Interviewer: A phenylalanine on one of the target's helices has binder side chains gathered around it from two directions. It belongs to a putative DNA-binding protein, and we start from a 76-residue minibinder.

Target: MKHPLDNKTVDWCEEEFKSHIAIFERFAKVIQVVRTTPVATTREVQKKALPDLSRRSVQRYIKELIDAGYLKRHEKKDPMGTRLYPTEKVNELLGGAA

Starting binder: SRRALRRLIRILRRTILSTRRFLRFRPNNRRALRILRRARRMLRRVLRAQGLGEADFEALVNSEEEDEEEDEEEDD

The predicted pose of the binder on its target:
């Protein structure tokens, strides 16, 4: 039982899917890098997770995750920059391999 | 922050809904299936961390209630 093919509806659904997953995947990549990188700074996150984004955009993603309780900053313990650490919430959030 | 958490929940819900709609047209798309499974798992865990359960999850992903508009006047 098929509707006549409606390429506009299919294209709209695909664009909506791509738009929402881009934001979702950016957050997921940031968390993954912070969780798996021994010394994770904003620079490492930008380089490894979000190389196509500006530093300001990367900092915005990091700030959202800190504000939500999934990451935390350690202040100036490291002259190379502020280190990021995952909180216990992120371990529960990811659970295992997707 | 309550605002940041609400935004994360909204992102997860929108990802789930849009991916389910996409899967109606591409039911065997492996990337979409993986994203749907991961996003559903993450939303359940976020809700559980707030003391909410499966009924709250189902209400969010089966509701057609529109999201609150957010102020777009933030830097960046």
């Amino acid at each position: 039982m098929k509707h006549p093919l409606d390429n506009k509806t299919v294209d709209w659904c695909e664009e909506e899917f791509k738009s929402h997953i881009a934001i979702f995947e950016r957050f997921a990549k940031v968390i993954q890098v912070v969780r798996t990188t021994p010394v994770a700074t904003t620079r490492e996150v930008q380089k490894k997770a979000l190389p196509d984004l500006s530093r300001r955009s990367v900092q915005r993603y990091i700030k959202e995750l800190i504000d939500a309780g999934y990451l935390k900053r350690h202040e100036k313990k490291d002259p190379m920059g502020t280190r990021l650490y995952p909180t216990e919430k992120v371990n529960e959030l990811l659970g295992g391999a997707a | 922050s309550r605002r940041a958490l609400r935004r994360l929940i909204r992102i997860l819900r929108r990802t789930i809904l849009s991916t389910r709609r996409f899967l109606r047209f591409r039911p065997n798309n492996r990337r979409a299936l993986r994203i749907l499974r991961r996003a559903r798992r993450m939303l359940r865990r976020v809700l559980r961390a707030q003391g909410l359960g499966e009924a709250d999850f189902e209400a969010l992903v089966n509701s057609e209630e529109e999201d609150e508009e957010e102020d777009e006047e933030e830097d960046d």

How do they fit together?

Designer: That residue is target F24, part of a nonpolar surface with F17, I21, I23 and F27. The binder lays two helices along it and ends in an acidic tail. These structures are models, and every effect on binding is computed from them, not measured. Each design is compared with the template, the best one so far.

Interviewer: What does the binder mutation M42N do?

Designer: It is predicted to weaken binding severely. From helix 2, M42 rests against target F24 and L93, whereas the asparagine design has no reliable pose. A short, polar amide is probably a poor substitute for a flexible, greasy chain between those hydrophobic residues.

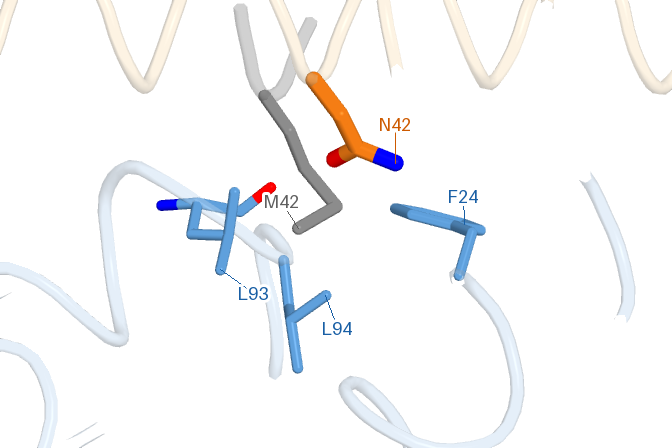
M42N beside target F24, L93 and L94, with the old side chain gray, the new one orange and target residues blue. Dashes in these pictures mark polar contacts in a single prediction; a bond that most other predictions lack is treated as absent in the text.

Interviewer: And I11V/R37E together?

Designer: The modelled interface deteriorates. I11, on helix 1, sits against target I23 and F27, while R37, on helix 2, has no consistent partner. Valine shortens the hydrophobic reach and glutamate reverses a charge, but the resulting pose is uncertain and I can't separate their effects.

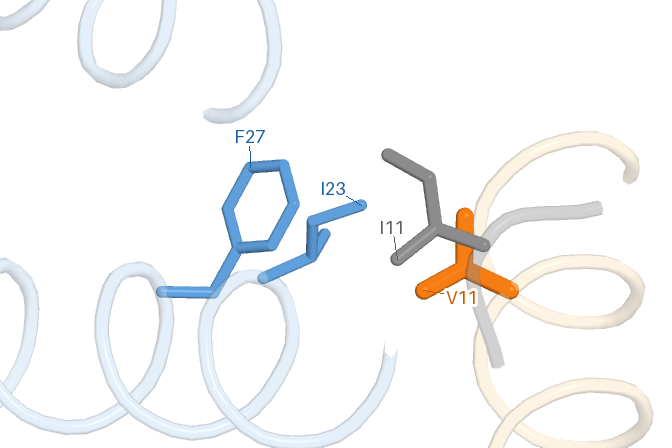
I11V with target I23 and F27.

Interviewer: What about A32V?

Designer: That is predicted to impair binding. A32 brings helix 2 up against target F17, and with valine the model finds no convincing arrangement. Alanine's single methyl may be all that fits beside the ring.

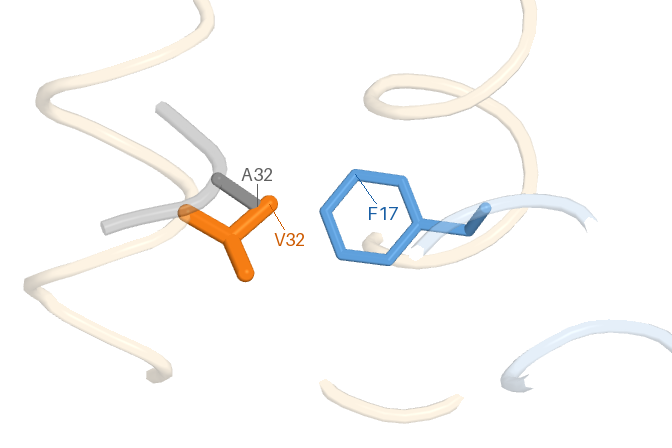
A32V next to target F17.

Interviewer: How does D75S fare?

Designer: Predicted binding is essentially unchanged, so the template keeps its aspartate. Out in the tail, D75 only grazes target R60, and serine makes no lasting contact. This particular charge seems to contribute little.

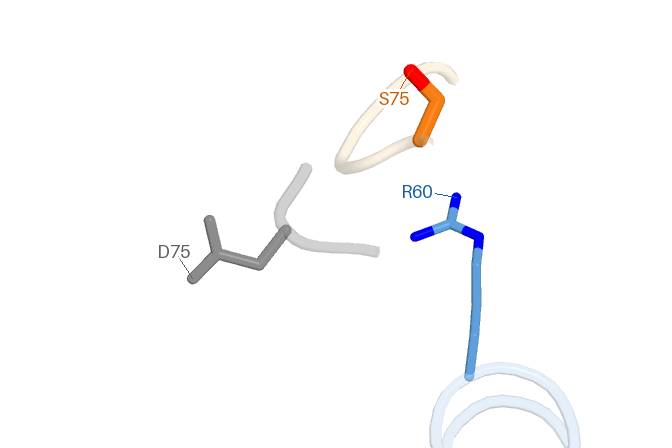
D75S near target R60, with the old binder superimposed on the new pose.

Interviewer: What happens with V46H?

Designer: The modelled interface deteriorates sharply. V46, on helix 2, just brushes target Y70 and L93, yet histidine leaves the placement of the binder in doubt. A larger, more polar ring may not fit there, though such light contacts hardly explain so large a loss.

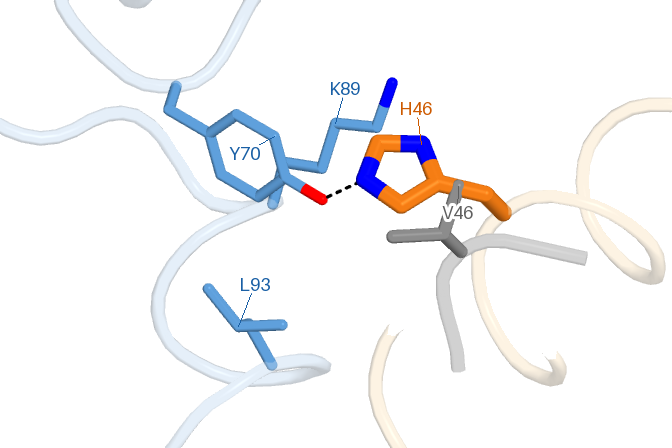
V46H among target Y70, K89 and L93.

Interviewer: And the pair R26H/L36Y?

Designer: Together they are predicted to weaken binding greatly, and no dependable pose emerges. R26, in the loop between the helices, only skims target V10, and L36, on helix 2, has no regular target contact. This design alone can't tell us which mutation matters.

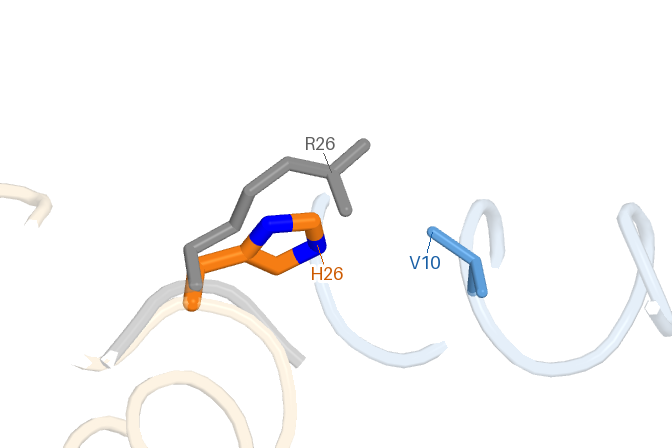
R26H near target V10, with the variant superimposed on the earlier pose.

Interviewer: Then what does L36Y do by itself?

Designer: It too is predicted to impair binding severely, again without a trustworthy pose. So L36Y is enough for a large loss, and the effect of R26H stays unknown. Target contacts offer no explanation; perhaps the bulky tyrosine disturbs how the binder's own helices pack.

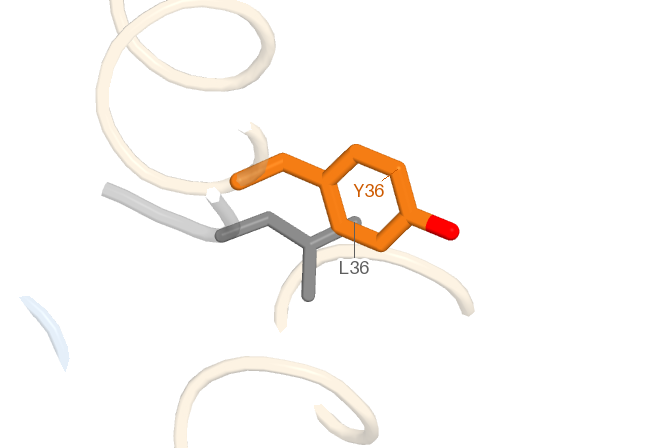
L36Y, with no target residue close enough to be drawn.

Interviewer: What comes of L5V?

Designer: The modelled interface improves, and this becomes the template. Near the start of helix 1, leucine makes only glancing contact with target A68 and Y70, whereas valine settles against A68. The shorter side chain may let this end of the helix sit more snugly.

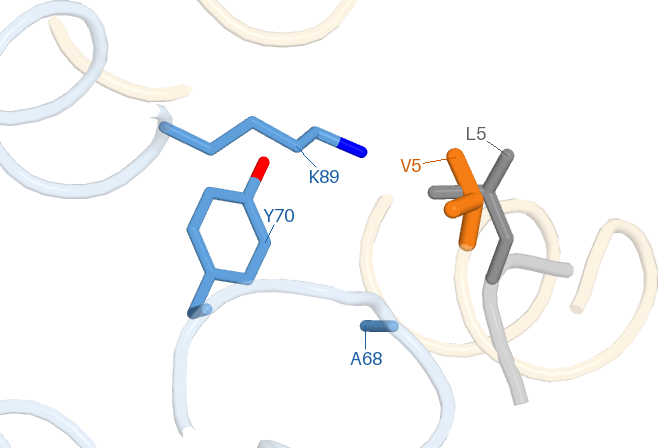
L5V with target A68, Y70 and K89.

Interviewer: And next door, A4I?

Designer: It is predicted to weaken binding drastically. A4 lies against target D67 and A68, and the isoleucine design can't be placed with confidence. I infer that the helix passes too close to the target here for a large, branched side chain.

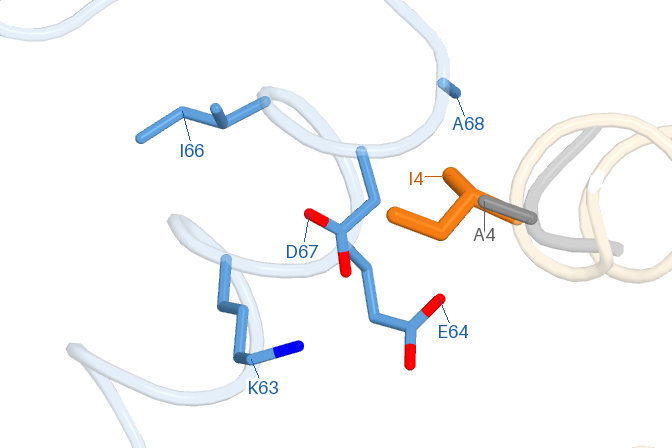
A4I overlaid on the earlier pose, near target K63, E64, I66, D67 and A68.

Interviewer: How about I35F?

Designer: A steep deterioration of the modelled interface follows. In the template, I35 on helix 2 nestles among target I21, F24 and E25; with phenylalanine, no clear pose remains. Both are hydrophobic, so the likely issue is shape, with a rigid ring unable to use the space isoleucine fills.

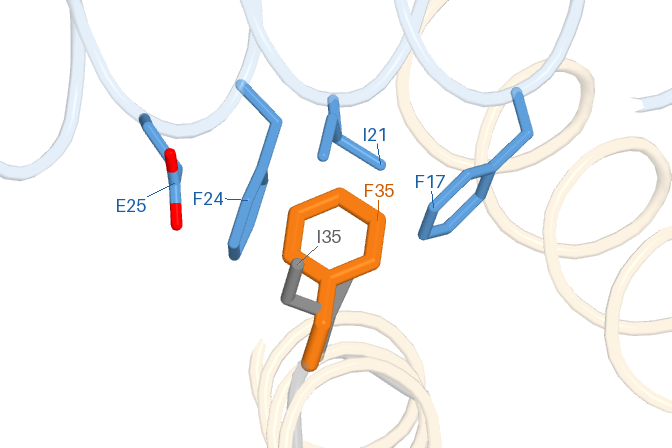
I35F overlaid on the earlier pose, among target F17, I21, F24 and E25.

Interviewer: What does E74L do?

Designer: This one is predicted to strengthen binding, and it joins L5V in the template. The tail's glutamate has no stable partner, but leucine lies against target F27, Y61 and E64. It plausibly anchors the tail on an aromatic patch where a carboxylate, especially beside E64, would be unwelcome. Elsewhere, binder T15 gains a hydrogen bond to the backbone of target H20.

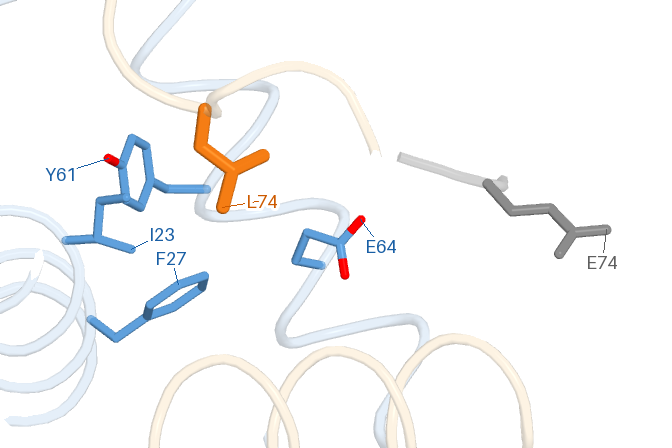
E74L with target I23, F27, Y61 and E64, the old binder superimposed on the new pose.

Interviewer: And T19I?

Designer: Binding is predicted to be heavily impaired. T19, on helix 1, meets target F17, and isoleucine leaves the pose unresolved. A greasier residue might seem to suit an aromatic neighbor, but the added bulk probably crowds it, and the hydroxyl is lost too.

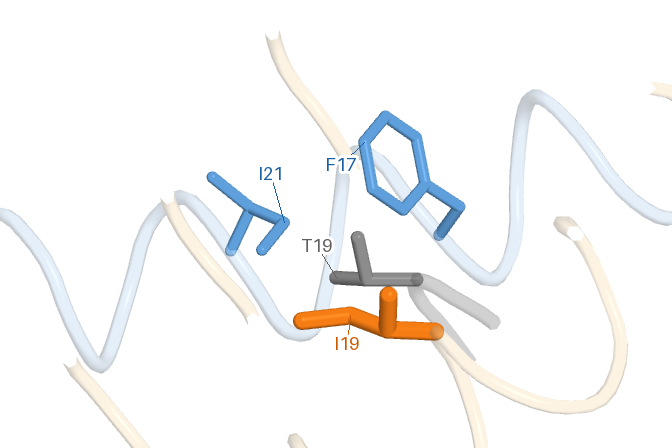
T19I beside target F17 and I21.

Interviewer: What about R7E/I35V?

Designer: The modelled interface deteriorates badly. R7, on helix 1, lies against target E64, so glutamate would bring like charges together. Valine would trim the side chain that I35 presents to target I21 and F24. Either could matter, but neither is tested alone and there is no reliable pose to inspect.

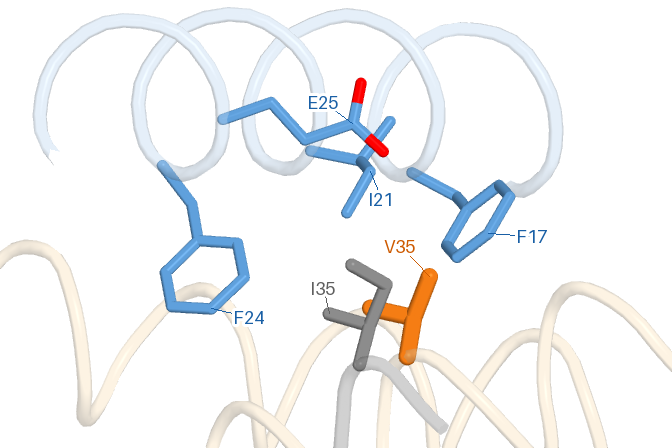
I35V with target F17, I21, F24 and E25.

Interviewer: How does R45K compare?

Designer: It leaves the modelled interface about as good as before, and the template retains arginine. Both side chains lean from helix 2 onto target L93, and lysine adds a hydrogen bond to the backbone of E92 without a clear benefit. Either long, basic residue seems to serve.

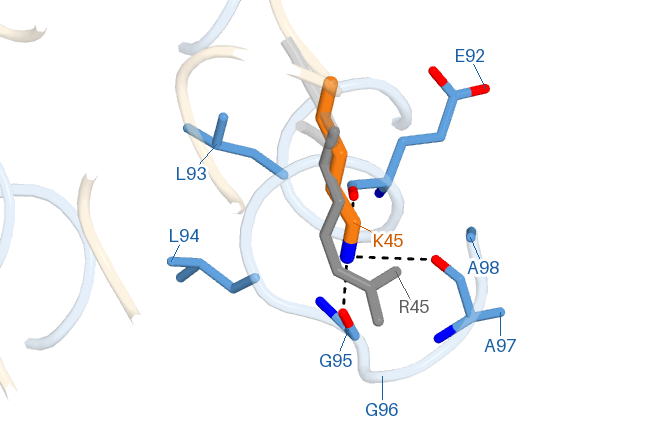
R45K beside the target's C-terminal stretch, E92 to A98.

Interviewer: And A4S?

Designer: It is predicted to weaken binding, despite a new hydrogen bond. Serine keeps alanine's contacts with target D67 and A68 and bonds to E64. Farther away, binder I11, R26 and I35 gain contacts with target F24, V10 and F17 respectively, while binder S18 loses target E16 and binder F25 loses V10. The hydroxyl may nudge the whole binder; alanine does better than either larger residue tried.

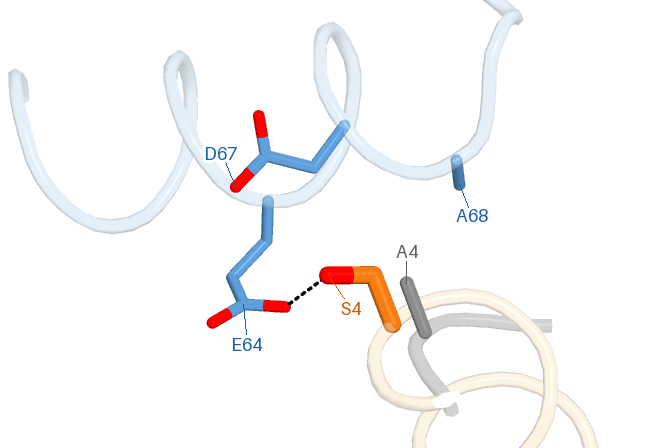
A4S with target E64, D67 and A68.

Interviewer: What happens with M42Q?

Designer: The prediction is for much weaker binding, with no credible pose replacing methionine's contacts with target F24 and L93. Glutamine is closer to methionine in length than asparagine is, yet both lose heavily. That suggests the position needs nonpolar character as well as reach.

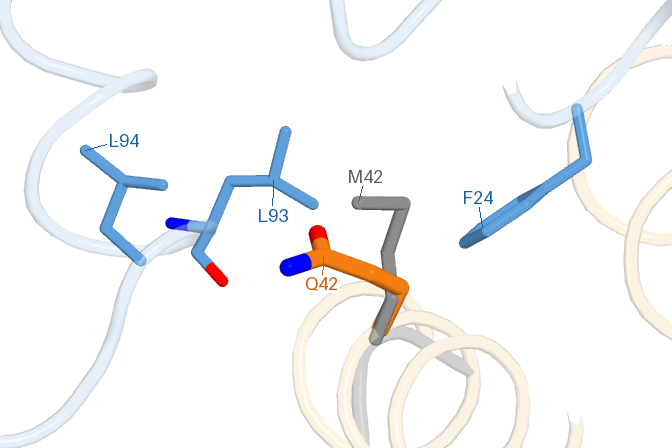
M42Q overlaid on the earlier pose, near target F24, L93 and L94.

Interviewer: And R14F?

Designer: The modelled interface deteriorates. From helix 1, phenylalanine rests on target H20 just as arginine does, but binder L74 loses its contacts with target F27 and E64. The cost may lie in that loosened tail, though the local contacts don't show why it shifts.

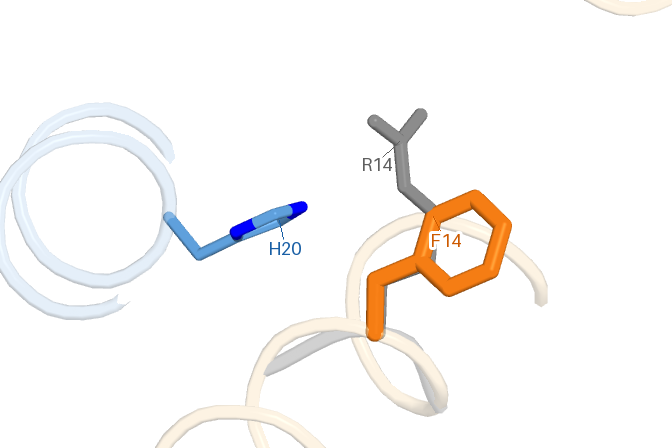
R14F against target H20.

Interviewer: What does T19S give?

Designer: It is predicted to improve binding, so the template takes it on. Serine still touches target F17, keeping threonine's hydroxyl while shedding its methyl. The contacts alone don't explain the gain, but alongside T19I it suggests that a smaller residue lets helix 1 sit more comfortably against the ring.

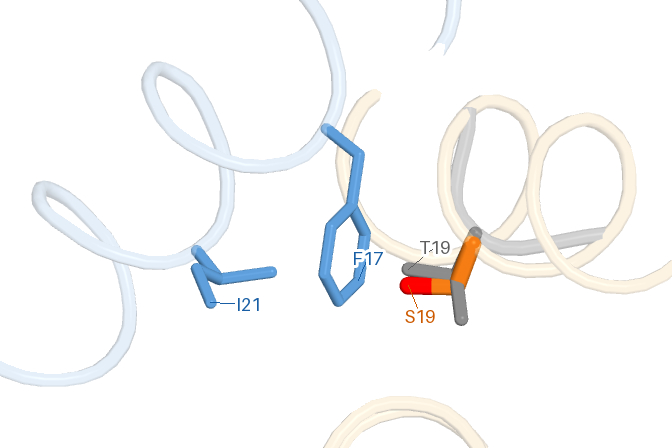
T19S beside target F17 and I21.

Interviewer: And L12F/A49Q?

Designer: The pair is predicted to strengthen binding, and both are kept. On helix 1, F12 takes over leucine's contact with target F24, offering a broader aromatic surface. On helix 2, A49 has no steady partner, whereas glutamine reaches out to hydrogen-bond with target Y70 and the backbone of K89. Binder L8 also gains contact with target F27, and binder E73 with R60. Either mutation, or both, could account for the gain.

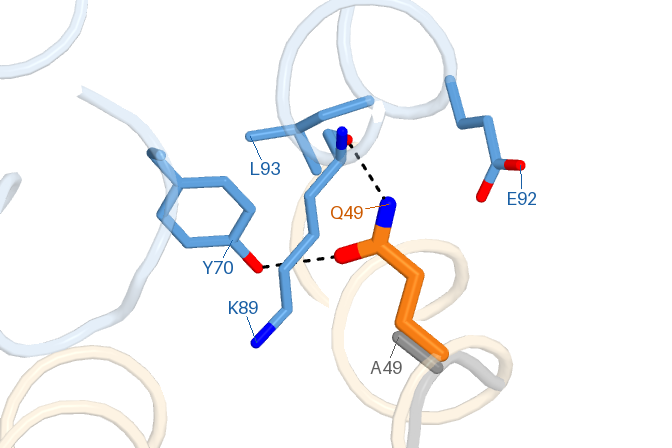
A49Q with target Y70, K89, E92 and L93.

Interviewer: Where does that leave the binder?

Designer: The last template is the best overall, carrying L5V/L12F/T19S/A49Q/E74L. Its interface is modelled with confidence, and it is predicted to bind far better than the starting design.

Final binder: SRRAVRRLIRIFRRTILSSRRFLRFRPNNRRALRILRRARRMLRRVLRQQGLGEADFEALVNSEEEDEEEDEELDD

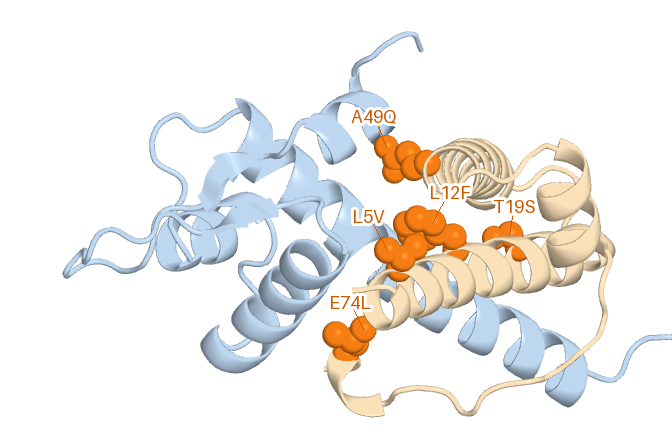
The whole final complex, with the target pale blue, the binder pale orange and side chains that differ from the start as orange spheres.

Interviewer: So what does this target want from a binder?

Designer: The predictions favor a closely fitted hydrophobic center. Binder F12, T15, I35, A39 and M42 surround target F24, while L8, I11 and L74 cover F27. Position 42 favors a long nonpolar chain, position 35 isoleucine over an aromatic ring, and position 74 leucine over glutamate.

Where the helices come close, the models prefer compact residues: alanine at 4 and valine at 5 against target A68, and serine at 19 and alanine at 32 against target F17.

Around the edges, the final model has matched polar partners. Binder R7, R21 and R31 form salt bridges with target E64, E16 and E25, binder D76 pairs with target R60, and Q49 bonds to target Y70, although none of these pairings is tested alone. Position 14 favors arginine over phenylalanine, while 45 accepts lysine and 75 serine.

The predictions argue against amides at 42, extra bulk at 4, 19, 32 and 35, and the rings tried at 36 and 46, where little or no target contact does not make a position free to change.